# Side-chain replacements in a minibinder against Streptomyces carbonic anhydrase

The target was a carbonic anhydrase from Streptomyces.

Target sequence: MERAESPLRQLIDRARVYPALAAAHKVALDDLVAGPMPGAMVISCSDARVVPAFVMAGCPGDLFELRTYGGRVPPYQAGATTGEARTIEYAVNELKVSDIIVYGHSHCEAVVPVHDRRTTEVTDASDATTATGELTAAGHWHVLRQLDALGGYPCVVPLLAAGSLRLHAWFHEMETGTTLAHRPRANAFLPL

Starting binder: MEKVIFVVPPEDFSRVIDDLKRYSPDSISELRAWADGDDYVIRYPKNDAVLRIIEKYGLEILN

Predicted starting complex, target first:
Amino acid sequence: MERAESPLRQLIDRARVYPALAAAHKVALDDLVAGPMPGAMVISCSDARVVPAFVMAGCPGDLFELRTYGGRVPPYQAGATTGEARTIEYAVNELKVSDIIVYGHSHCEAVVPVHDRRTTEVTDASDATTATGELTAAGHWHVLRQLDALGGYPCVVPLLAAGSLRLHAWFHEMETGTTLAHRPRANAFLPL
Amino acid sequence: MEKVIFVVPPEDFSRVIDDLKRYSPDSISELRAWADGDDYVIRYPKNDAVLRIIEKYGLEILN
């Protein structure tokens, strides 16, 4: 049962006004019903602080999203379909996206939980700098592991080979709002 | 199994893939590829066929 001043009331109020806002901003609802064909899929963390559509999409229909705890991509398992695997296969087989972006972010709970970070005390400024660098490196490694898992999907390999699908590792820095992309040649995450 | 990682410019990608399918067909399922700007980066099981293909196109090895 909801109590007074519930966050849910704000969500209800915003949802109630959306049809008028969509009309005012000329969102083509009929075009959406017709079934948009987004060219890209983004796989990202469910973290409320990171919203890929807000960062990179102009309107509904621009982006196909999968949001999971930590942006995890399950390893492919024949006969053991998960919701994540089905979502990936749909993007590749039915929507025929040309790009899949694994979009990581700084301060991800799935990589280094806040509880664990708070219990590892930092005693001086050089330790704080080192801990931040190690935390960022763990986040980068996590994204790359998810990208590698994606490459193990049978529907993905033929399209990589045909050049009709490209895979990307991107990383969102919450501190600046900046998005970095992994550049394999440099072995580094660099600005887009 | 030991893997080689190499860069393929977009103009060579189709031909490199065709050669991999032709001369290293049993390893195609292990192919992994990523974007690097407009280029592709391929990770592939290391064998004589892939090494000859890398040499044929003058491709950059990253490892």

None of these binders was made or assayed, and all structures and binding effects are computed predictions.

## Step 1: Tyr40Gln

Binder Tyr40, on strand 3, rested against target Arg166 and was replaced with glutamine. Predicted affinity increased greatly, and this design became the template. Gln40 only grazed target Leu165 and Arg166, so added contact did not explain the gain. A slimmer, flexible polar side chain may have been easier to fit beside the arginine.

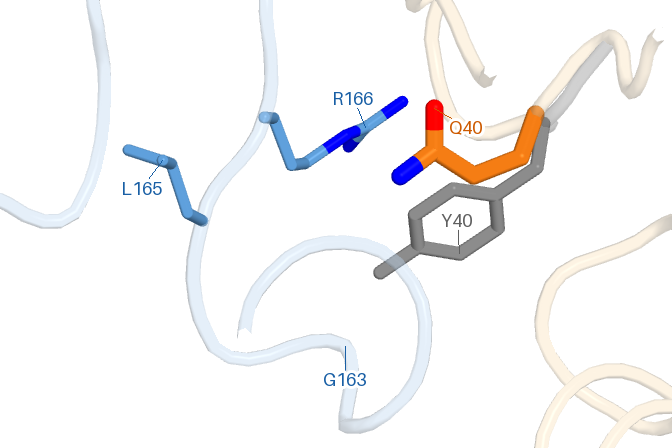
Tyr40Gln near target Gly163, Leu165 and Arg166, with the old side chain in gray, the new one in orange and target residues in blue. Here and below, any dashes link polar atoms that lie close in one sampled model; the text follows the consensus of the predictions, so the two can differ.

## Step 2: Asp39His

Binder Asp39, on strand 3, formed a salt bridge with target Arg185 and hydrogen-bonded through its backbone to target Arg166. The predicted effect of histidine was negative, and the template was kept. His39 made neither interaction, and binder Gly37 also lost its backbone bond to Arg166. The small carboxylate probably helped seat this segment between the arginines.

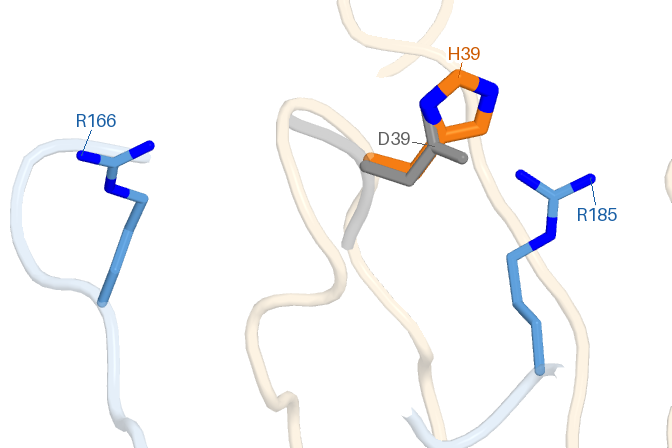
Asp39His with target Arg166 and Arg185.

## Step 3: Ile28Val

Binder Ile28, in helix 2, had only marginal contact with target Val157. The calculation disfavored valine, which was dropped. Val28 kept the same faint contact, leaving the result unexplained at the interface. The missing carbon may have loosened the binder's own packing.

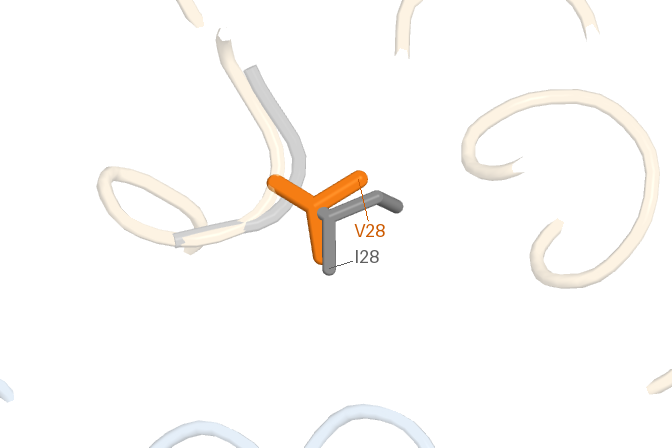
Ile28Val, with no target residue close enough to be drawn.

## Step 4: Trp34Phe and Lys46Ala

Binder Trp34, on strand 2, lay against target Leu147, while the binder's loop residue Lys46 had no persistent target contact. With both replaced, predicted affinity was essentially unchanged, and neither replacement was kept. Phe34 touched target Leu147 and Leu167, and Ala46 made no lasting contact. The smaller ring appeared compatible with this hydrophobic patch, although opposing effects of the replacements could not be excluded.

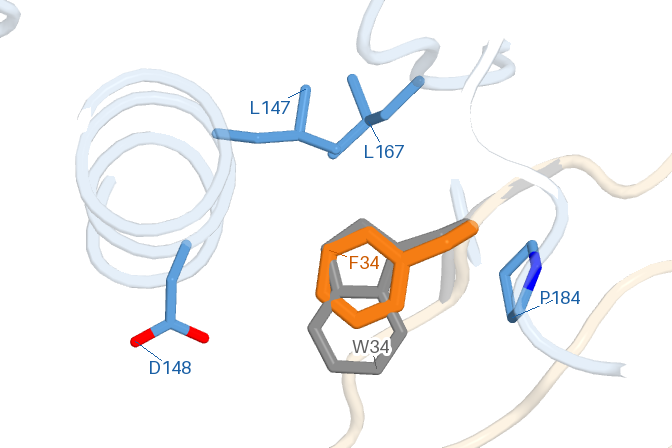
Trp34Phe with target Leu147, Asp148, Leu167 and Pro184.

## Step 5: Glu60Asp

Binder Glu60, in a loop near the C-terminus, formed a salt bridge with target Arg185. Shortening it to aspartate had a neutral predicted effect, so the template stayed. Asp60 kept the bridge, while binder Asp39 lost its own and binder Asp36 no longer lay against the arginine. Arg185 apparently tolerated some rearrangement among its acidic partners.

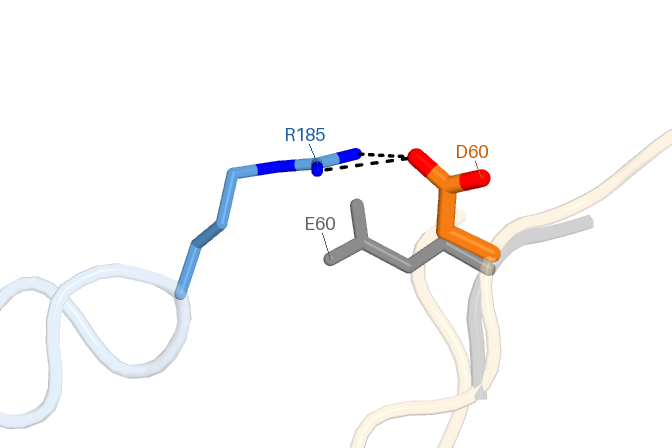
Glu60Asp with target Arg185.

## Step 6: Phe13Ala and Arg43Lys

Binder Phe13, in helix 1, covered target Gly163, and binder Arg43, on strand 3, formed a salt bridge with target Asp148. The pair of replacements was expected to hurt binding and was discarded. Neither new residue held a target contact, although binder Leu31 now met target Leu160. Alanine removed the ring, and lysine kept the charge without the reach of arginine. Either loss could have been responsible.

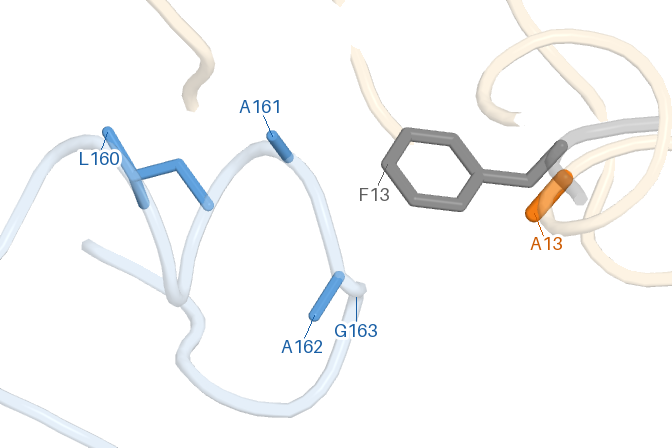
Phe13Ala with target Leu160, Ala161, Ala162 and Gly163.

## Step 7: Asp39Thr and Leu62Lys

Threonine replaced binder Asp39, the partner of target Arg166 and Arg185, and lysine replaced binder Leu62, a loop residue lying against Arg185. Predicted affinity decreased sharply, and the template was retained. Thr39 only brushed the arginines, and binder Ala35 lost contact with target His168. Lys62 stayed against Arg185 and hydrogen-bonded to its backbone. Removing an acid and adding a base probably suited this positive surface poorly, but the two effects were not separated.

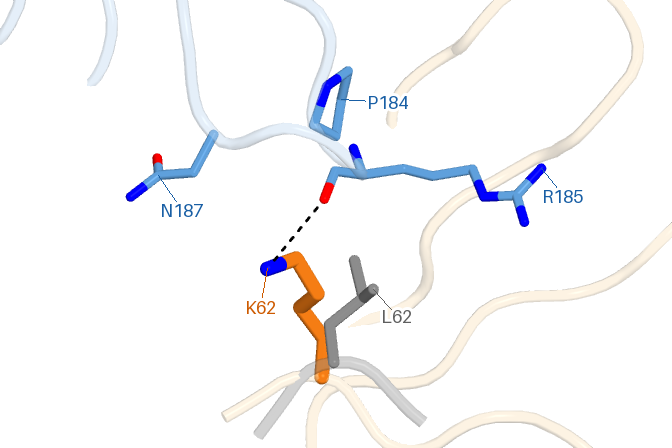
Leu62Lys with target Pro184, Arg185 and Asn187.

## Step 8: Ala35Arg

Binder Ala35, on strand 2, shared a backbone-to-backbone hydrogen bond with target Leu167 and touched target His168. Arginine was strongly disfavored by the calculation and was not kept. Arg35 still touched His168 but brought its charge close to target Arg166. The bond to Leu167 disappeared, as did the backbone bonds from binder Gly37 and Asp39 to Arg166. A new salt bridge between binder Arg32 and target Asp148 did not compensate. Bulk and charge repulsion probably disturbed the strand pairing.

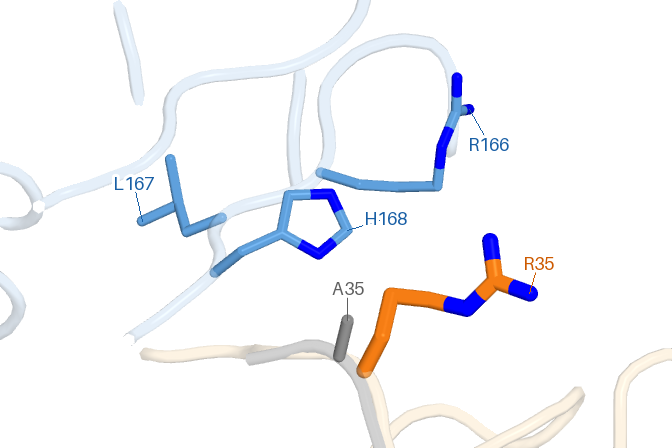
Ala35Arg with target Arg166, Leu167 and His168.

## Step 9: Phe13His

Binder Phe13, lying over target Gly163, was replaced with histidine. The calculation showed no clear preference, and phenylalanine stayed. His13 skimmed target Leu160 through Gly163, and binder Ala35 gained contact with target Arg166. Close hydrophobic packing at position 13 therefore seemed dispensable.

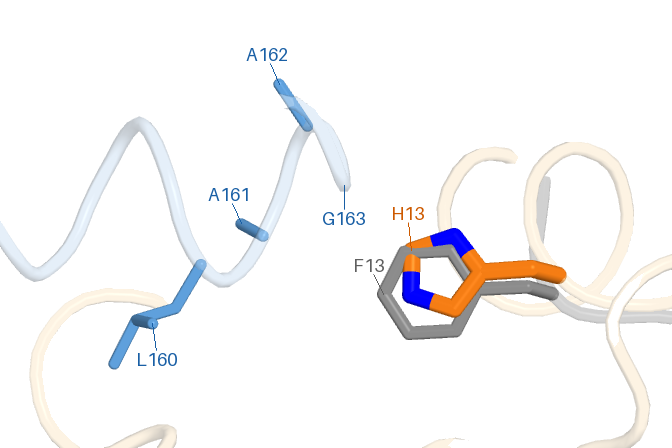
Phe13His with target Leu160, Ala161, Ala162 and Gly163.

## Step 10: Pro25Gly

Binder Pro25, in helix 2, had no stable contact with the target. Glycine was expected to help binding, and the design became the new template. Gly25 made no stable contact either, so the interface offered no explanation. Extra backbone freedom may have let the binder settle more comfortably.

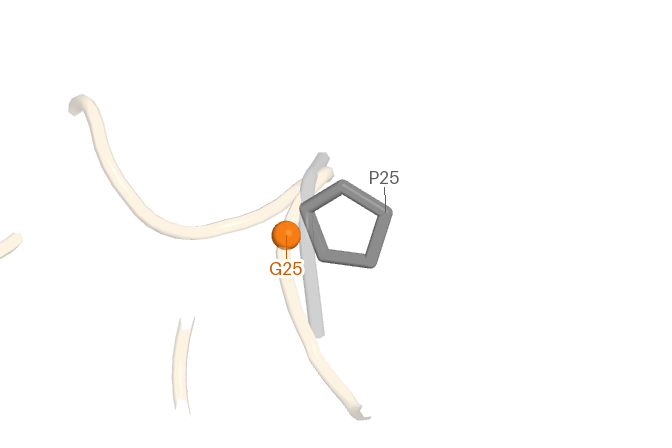
Pro25Gly, with no target residue near enough to be shown.

## Step 11: Ala35Asn

Asparagine replaced binder Ala35, which paired with the backbone of target Leu167 and touched target His168. The predicted effect was strongly negative, and alanine was retained. Asn35 preserved both contacts, so they did not account for the drop. Because arginine had also fared badly, the site probably had little tolerance for larger polar side chains, charged or not.

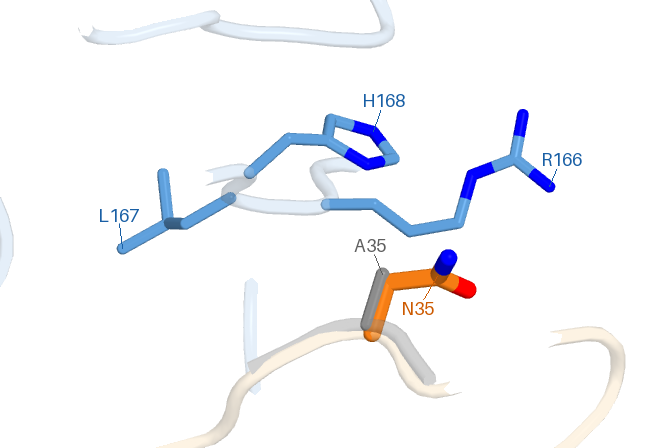
Ala35Asn with target Arg166, Leu167 and His168.

## Step 12: Asp36Ile

Binder Asp36, on strand 2, lay along target Arg183, Pro184 and Arg185, forming a salt bridge with Arg183 and a hydrogen bond to the Arg185 backbone. Isoleucine caused a large decrease in predicted affinity and was set aside. The binder could not be placed reliably, so no new contacts could be assigned. A hydrocarbon side chain can make neither polar interaction, which suggested that the aspartate was an anchor.

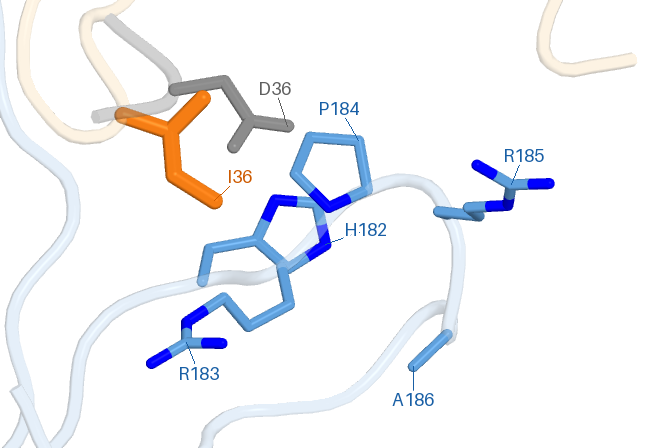
Asp36Ile with target His182, Arg183, Pro184, Arg185 and Ala186.

## Step 13: Ile5Thr and Trp34Phe

Binder Ile5, on strand 1, had no consistent target contact, and binder Trp34 rested on target Leu147. Replacing both increased predicted affinity, and both replacements entered the template. Thr5 remained out of contact, while Phe34 met target Leu147, Asp148 and Leu167. Binder Arg32 lost its hydrogen bond to the target Gly151 backbone and gained contact with target Gly152. The smaller ring may have fitted better, but it had brought no net gain alongside Lys46Ala, so neither replacement could be credited alone.

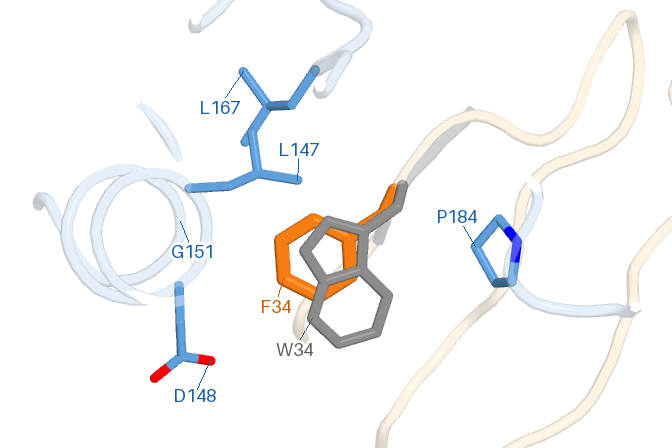
Trp34Phe with target Leu147, Asp148, Gly151, Leu167 and Pro184.

## Step 14: Leu31Phe and Asp39Asn

The binder's loop residue Leu31 lightly touched target Gly151, Val157, Leu160 and Ala161, while binder Asp39 engaged target Arg166 and Arg185. These replacements were expected to hurt binding severely, and the template stood. Phe31 settled against Leu160 and Ala161, and binder Arg32 regained its bond to Gly151. Asn39, despite its similar shape, lost both the salt bridge and the backbone bond. As with histidine and threonine, the missing carboxylate was a plausible cause, though Phe31 may have contributed.

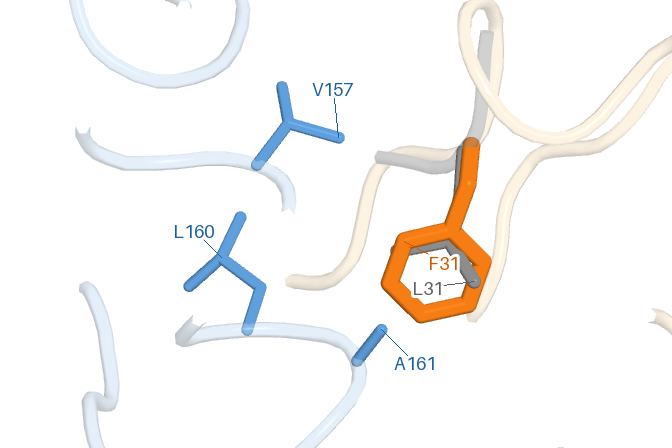
Leu31Phe with target Val157, Leu160 and Ala161.

## Step 15: Gly37Pro

Binder Gly37, in the loop joining strands 2 and 3, hydrogen-bonded through its backbone to target Arg166. The calculation heavily disfavored proline, and glycine was kept. The modelled binding position was too uncertain to read contacts from. Proline restricts backbone angles that glycine adopts easily, and probably distorted this turn.

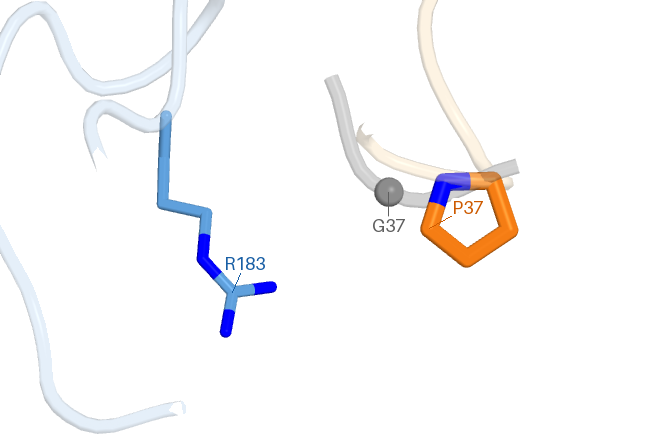
Gly37Pro with target Arg183.

## Step 16: Ala33Met and Phe34Tyr

On binder strand 2, Ala33 touched target Leu160, and Phe34 touched target Leu147, Asp148 and Leu167. Enlarging both had a negative predicted effect, and neither replacement was carried forward. Met33 still met Leu160. Tyr34 kept Leu147 and hydrogen-bonded to Asp148 but lost Leu167. Binder Phe13 and Leu31 gained contact with target Ala161, while binder Ala35 lost target His168. Either larger side chain may have nudged the strand out of position.

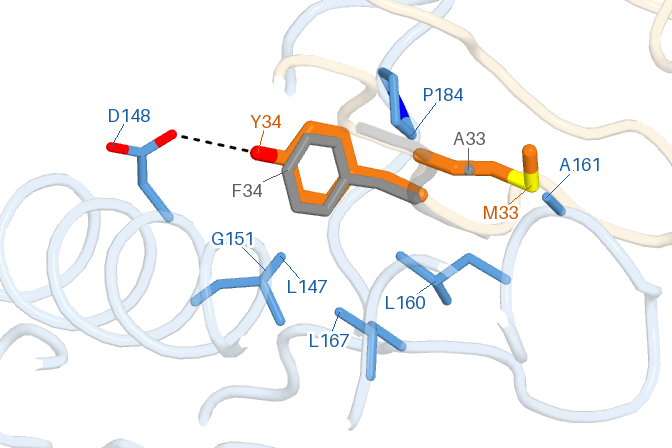
Phe34Tyr and Ala33Met with target Leu147, Asp148, Gly151, Leu160, Ala161, Leu167 and Pro184.

## Step 17: Arg32Leu

Binder Arg32, on strand 2, lay across target Gly151 and Gly152. Predicted affinity decreased with leucine, leaving the template unchanged. Leu32 reached only Gly151. The longer arginine probably covered this flat helical surface better, and its charge may have complemented nearby target Asp148.

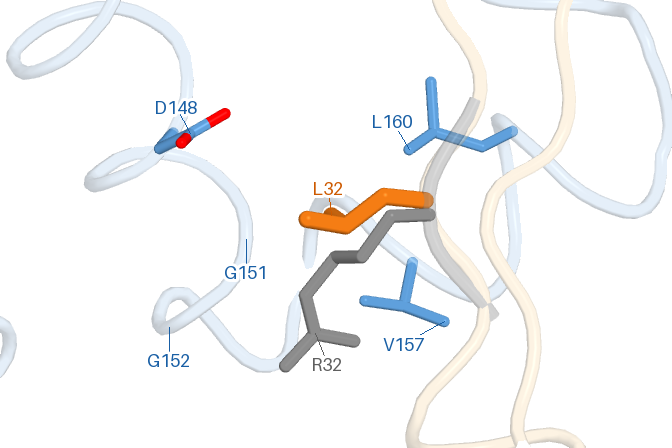
Arg32Leu with target Asp148, Gly151, Gly152, Val157 and Leu160.

## The final design

The best design was the template from step 13, carrying Ile5Thr, Pro25Gly, Trp34Phe and Tyr40Gln. Its predicted affinity was far higher than that of the starting binder, and its interface was modelled with confidence.

Final binder: MEKVTFVVPPEDFSRVIDDLKRYSGDSISELRAFADGDDQVIRYPKNDAVLRIIEKYGLEILN

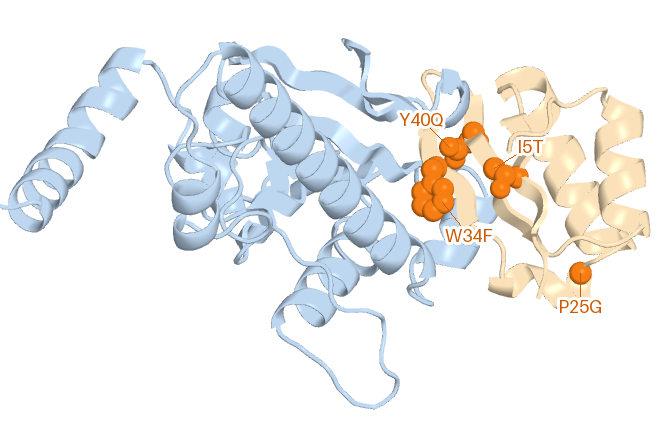
The final complex, with the target in pale blue, the binder in pale orange and side chains that differ from the start as orange spheres.

## What the predictions favored for this target

The interface centered on binder residues 35 to 39. The predictions favored a small alanine at 35, pairing with the target Leu167 backbone, and glycine at 37, in a turn whose backbone bonded to target Arg166. They favored aspartates at 36 and 39, facing target Arg183 and Arg185, while either acid served at 60. At 40, glutamine was much preferred to tyrosine and lay against Arg166 in the final model.

Toward the target's helices, the best design placed a nonpolar aromatic ring at 34 against Leu147 and Leu167, a long arginine at 32 over Gly151 and Gly152, and arginine at 43 opposite Asp148. The evidence for 34 and 43 came only from paired replacements. Positions with little or no target contact also mattered, with glycine favored at 25 and isoleucine at 28.

The calculations argued against larger polar residues at 35, proline at 37, loss of the acid at 36 or 39, and probably added positive charge near the target's arginines. New contacts elsewhere did not rescue designs that disturbed this central segment.